# Designing a minibinder for a Thiomicrorhabdus cupin

The target was a cupin domain-containing protein from Thiomicrorhabdus.

Target sequence: MSRNNLFKALGNAPEFGPHTENFFEKGRVRVDFYKPGEVDEMKKNKHDTLFFVTSGDGYVFNNGKQHPVEKGEVVFVKAGKDHKFFNFSLDFTTWIVHLK

Starting binder: MLSLEEEREIALRYVDVALERSGKNENRLVGFLMRLIARLFAKLGILSEERQKRYEEKADRYAEEHDAPEYTDEDEEVLSRLDEEPRRRLRRQ

Every structure and effect on binding here is a model's best guess, not a measurement.

## The second and third helices

The first variant, I37M in the binder's second helix, performed about like the starting design in silico. Isoleucine had rested against target F52 and V97, while methionine kept F52 and traded V97 for W95. One hydrophobic contact apparently stood in for another, and the start remained the running best.

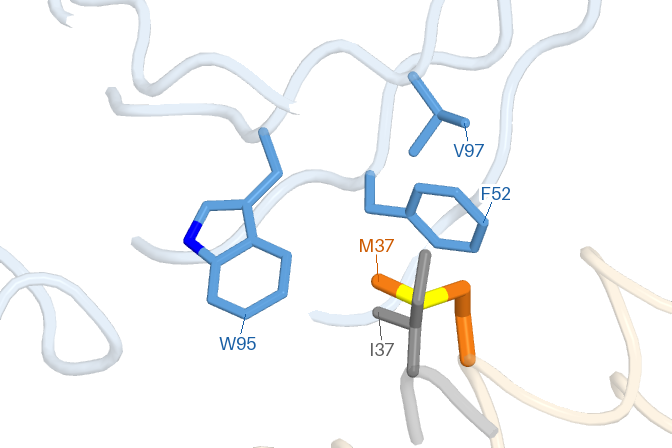
I37M near target F52, W95 and V97, with the old side chain gray, the new one orange and target residues blue. Throughout, dashed lines are the polar contacts of just the one model drawn; the description keeps to bonds found in a majority of the models.

K58W, in the third helix, was expected to make little difference and was not kept. Lysine had only grazed target E73 and V74. Tryptophan reached target F76, but binder Y55 lost its hold on target G72, which may have offset the gain.

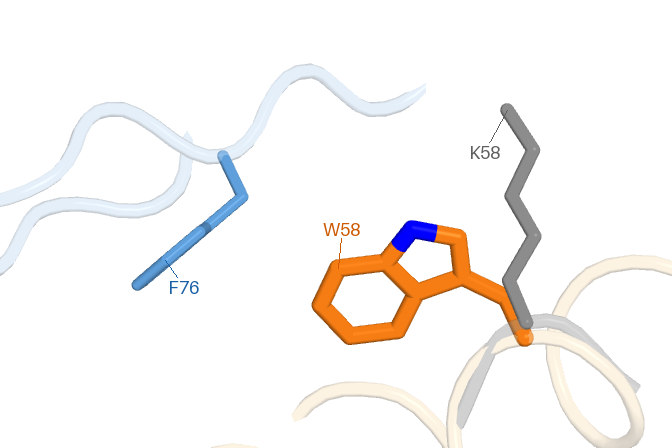
K58W near target F76, with the old binder laid onto the new pose.

## The first helix and the hydrophobic center

Together, L4R and E7I outperformed the start by a wide margin in silico and became the running best. Binder L4 had touched target A9 and L10, whereas arginine lay against G11 and formed a salt bridge with E21. Binder E7 had hardly reached the target, but isoleucine settled against its F23 and W95. An ion pair and a nonpolar side chain among aromatic rings both made chemical sense, though neither swap was tested alone.

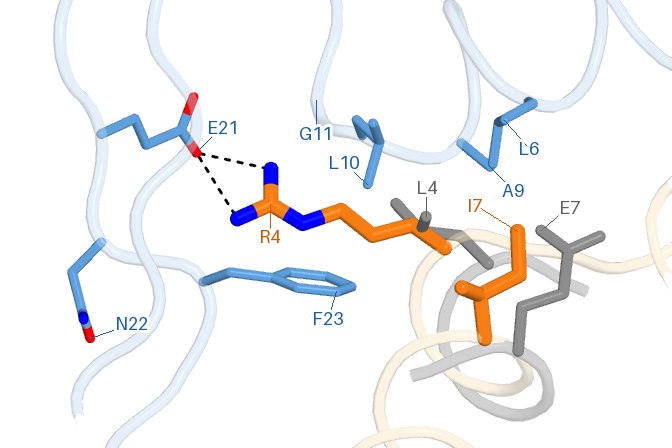
L4R and E7I near target A9, L10, G11, E21 and F23, with the old binder laid onto the new pose.

With N25Q and F41M, the design was much less likely to bind, by the model, and both were dropped. The binder's loop residue 25 went from brushing target R28 to having no stable contact. In the second helix, F41 had spanned target F52, T54, G72 and W95, and methionine retained only F52. That thinner packing was a plausible cause, though the loop swap could have contributed.

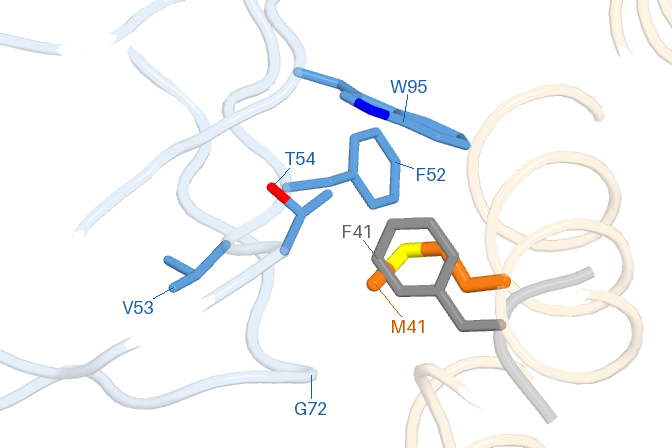
F41M near target F52, T54, G72 and W95.

L12N, in the first helix, was expected to hurt badly and was discarded. Leucine had covered target F24, while the shorter, polar asparagine left that ring and only skimmed target K26. Losing the F24 contact probably mattered.

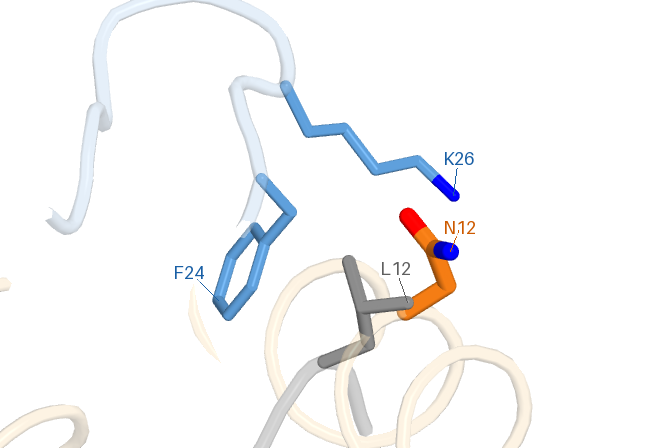
L12N near target F24 and K26.

One helical turn away, R8I also underperformed heavily in silico and was not kept. Arginine had lain against target F23 and F24 and hydrogen-bonded to the F23 backbone. Isoleucine cannot make that side-chain bond, a possible explanation, but the model could not place this variant reliably.

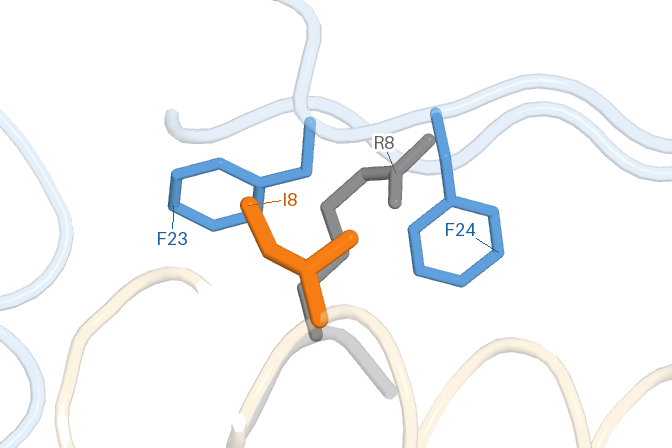
R8I near target F23 and F24.

Pairing R8M with F41Y made binding far less likely, by the model, so the running best stood. Methionine removed the same hydrogen-bonding group from binder position 8, and tyrosine added a hydroxyl where phenylalanine had met target F52, T54, G72 and W95. With no trustworthy pose and two swaps at once, the blame could not be assigned.

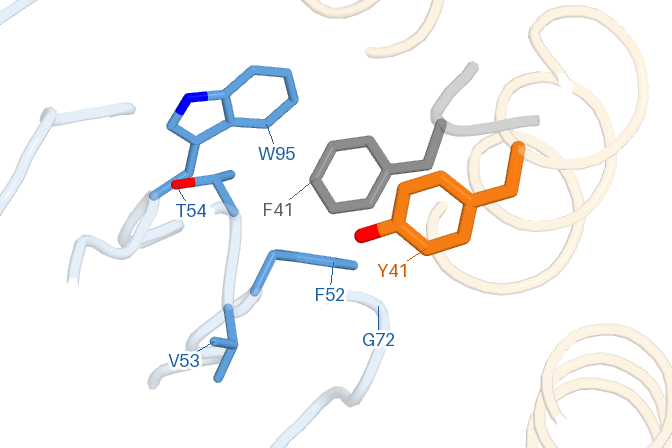
F41Y near target F52, T54, G72 and W95.

## The loop and its flanking helices

I46K, in the loop between the binder's second and third helices, was expected to hurt severely and was set aside. Isoleucine had nestled against target L6 and K71. Lysine may have been a poor substitute for that compact nonpolar group, especially beside another lysine, but its pose was too uncertain to tell.

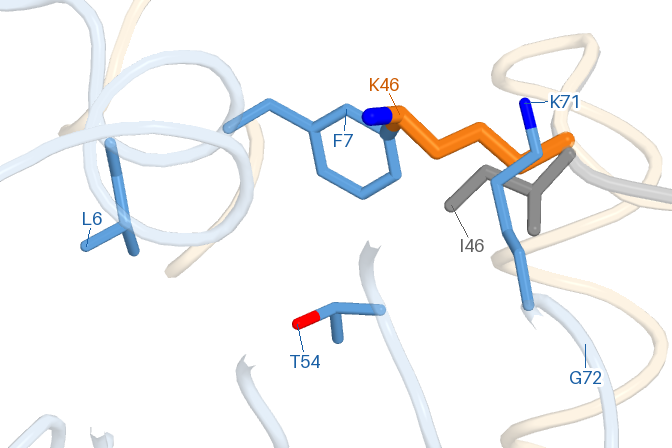
I46K near target L6, T54 and K71.

In the third helix, Y55I outperformed the running best in silico and replaced it. Tyrosine had leaned on target G72 and E73, while isoleucine touched G72 and V74. A branched hydrocarbon may have suited the valine better, even though binder I7 slipped off target W95 and binder I46 off target K71.

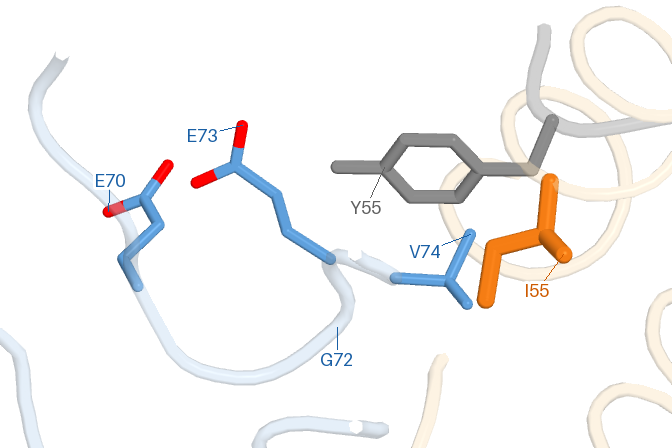
Y55I near target G72, E73 and V74.

V30I, in the second helix, left the design about as likely to bind, by the model, and was not adopted. Valine already touched target L50 and F76, and isoleucine added L99. The smaller residue seemed to serve this hydrophobic patch well enough.

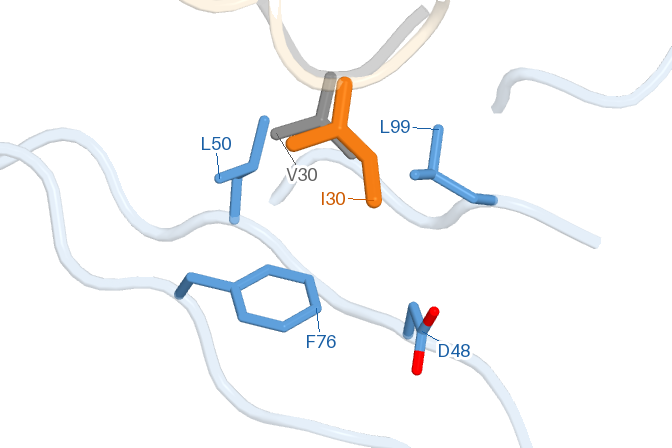
V30I near target L50, F76 and L99.

Earlier in that helix, E26V with L29I underperformed in silico, and neither was retained. Binder E26 had formed a salt bridge with target R28 and touched L99, though it sat near the like-charged D48. Valine made only glancing contact with R28 and D48. Binder residue 29, meanwhile, shifted from target L99 to R28. The lost ion pair and L99 packing may have outweighed any relief from repulsion.

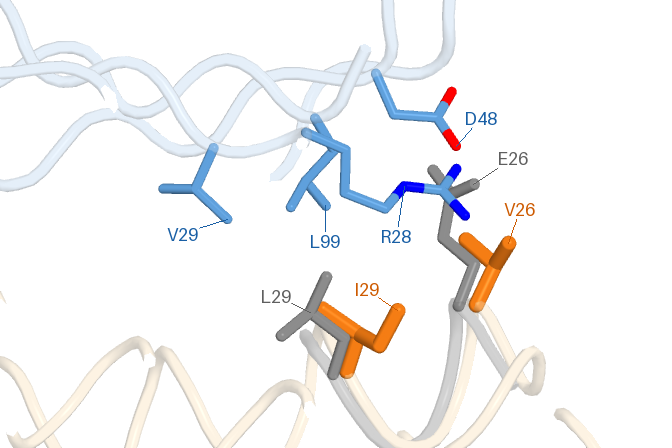
E26V and L29I near target R28, D48 and L99.

## Charged edges and the aromatic patch

L12E was expected to help, and it joined the running best. Leucine had touched target F24 and K26, and glutamate kept the F24 contact, which asparagine had lost. Its extra methylene may have let it reach the ring while bringing a negative charge near K26. No salt bridge appeared in this variant, however, so the contacts did not fully explain the gain.

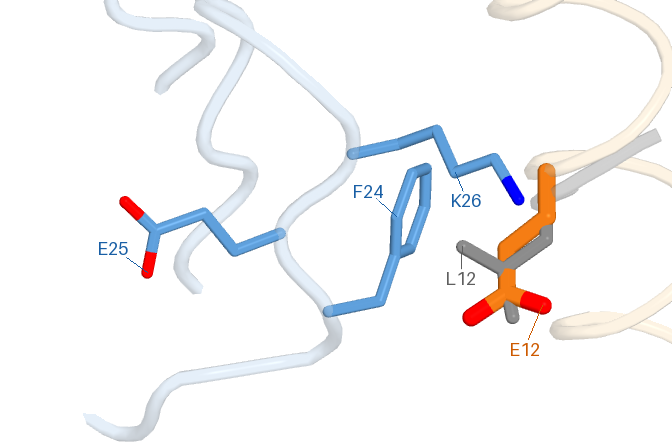
L12E near target F24, E25 and K26.

The combination of D16W and R51L fell far below the running best in silico and was dropped. In the binder's first helix, tryptophan still touched target K26 but gave up aspartate's salt bridge to it. In the third, arginine had paired with target E70 and rested on G72, while leucine scarcely reached K71 and G72. Either broken ion pair, or both, could have caused the decline.

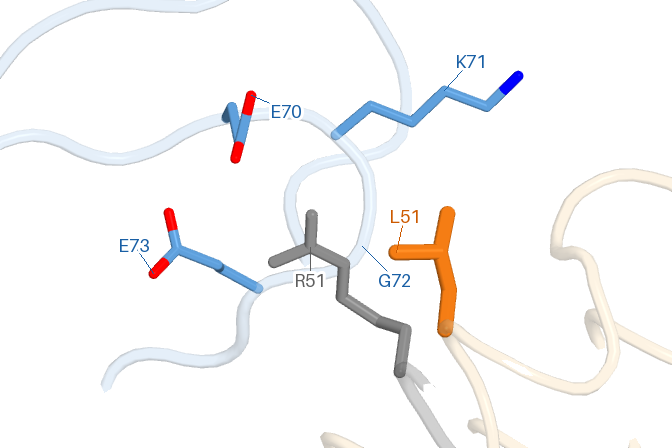
R51L near target E70, K71 and G72.

L40A with F41L made the design more likely to bind, by the model, and both second-helix swaps were carried forward. Alanine gave up binder L40's contact with target W95, while L41 kept phenylalanine's contacts with target F52, T54 and W95, broader coverage than methionine had managed. Binder I7 and A11 now reached W95 as well. Trimming the pair may have made room for the first helix, though their separate effects were unknown.

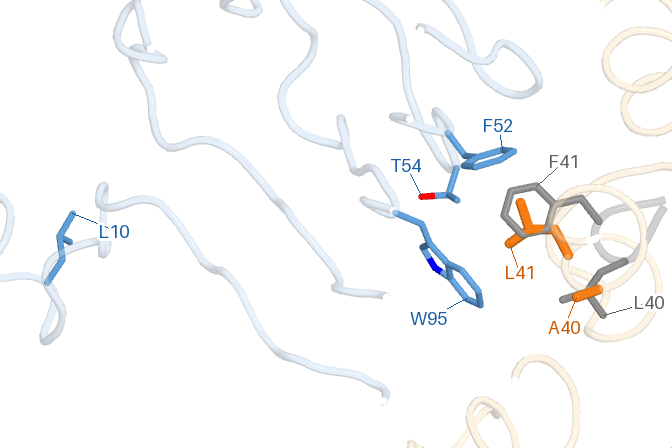
F41L and L40A near target L10, F52, T54 and W95.

Back in the loop, I46E underperformed sharply in silico and was discarded. Isoleucine had by now settled against target T54 and W95, with a backbone hydrogen bond to K71. Glutamate lost those contacts, instead touching target R3 and forming a salt bridge with K71, while binder L47 lost its own K71 contact. Since both charges had fared badly at position 46, nonpolar packing seemed to be what mattered there.

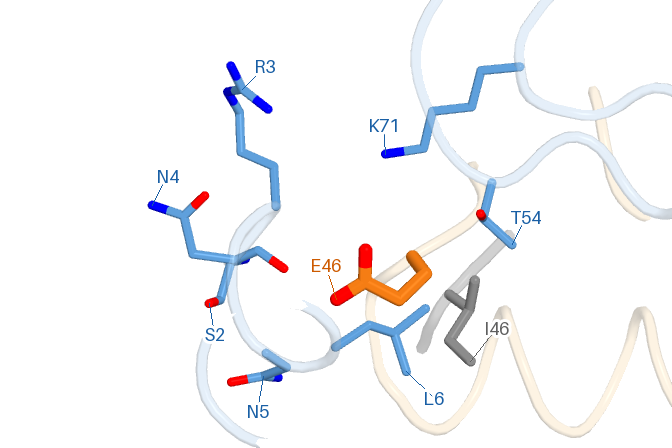
I46E near target R3, T54 and K71.

K58R was expected neither to help nor to hurt, so lysine stayed. Both binder side chains lay against target V74, but only lysine hydrogen-bonded to its backbone. As tryptophan had also been tolerated, this position appeared permissive.

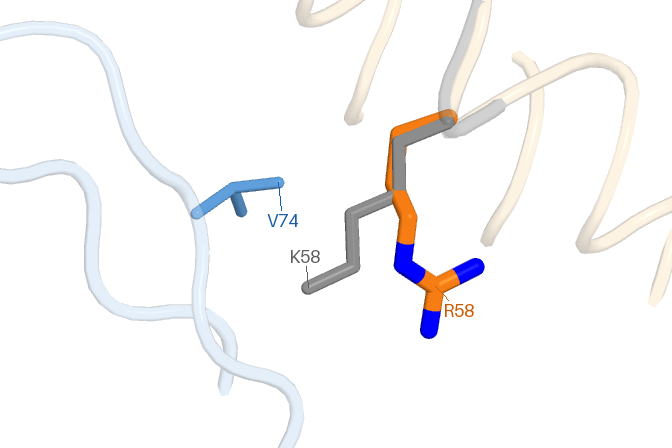
K58R near target V74.

D16E performed on a par with the running best in silico and was not kept. Glutamate still touched target K26 but lost aspartate's salt bridge, while binder V15 gained contact with that lysine. This suggested that the bridge was not essential in this design, perhaps because binder E12 was also nearby.

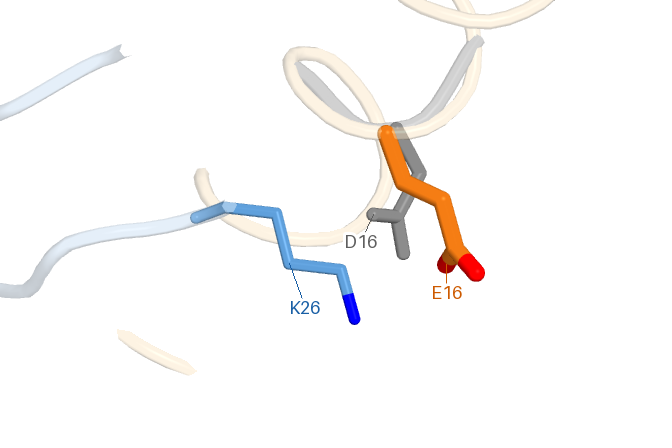
D16E near target K26.

## The whole interface

The best design overall carried L4R, E7I, L12E, L40A, F41L and Y55I. By the model, it was far more likely to bind than the start, and its interface was predicted with confidence.

Final binder: MLSREEIREIAERYVDVALERSGKNENRLVGFLMRLIARALAKLGILSEERQKRIEEKADRYAEEHDAPEYTDEDEEVLSRLDEEPRRRLRRQ

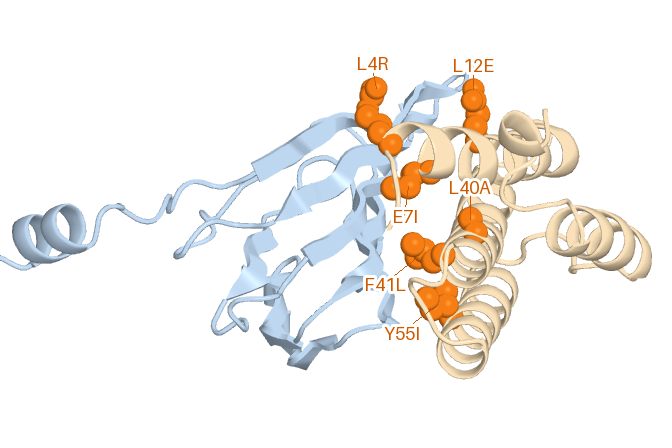
The whole final complex, with the target pale blue, the binder pale orange and side chains that differ from the start as orange spheres.

The predictions favored a hydrophobic center on the target's strands. Binder I7 and A11 met target W95 from the first helix, I37 and L41 covered F52 from the second, and I55 lay across F52, G72 and V74 from the third. Binder I46 anchored the loop on target T54 and W95, while L29, V30, L33 and M34 covered the patch around target L50, F76 and L99. Medium-sized aliphatic side chains suited this surface, and extra bulk at binder position 30 or 58 brought no predicted benefit.

Along the edges, the model favored long or charged side chains. Binder R8 and E12 both reached target F24, acidic E12 and D16 paired with target K26 in the final complex, and binder E26 paired with target R28. Binder R4 and R51 ended up hydrogen-bonded to the target backbone, at N22 and K71 respectively, instead of forming their earlier salt bridges.

The predictions argued against either charge at binder position 46, a nonpolar replacement for R8, and asparagine at 12. Less certainly, because they came in pairs, they also disfavored methionine or tyrosine at 41 and hydrophobic swaps at the charged binder positions 16, 26 and 51.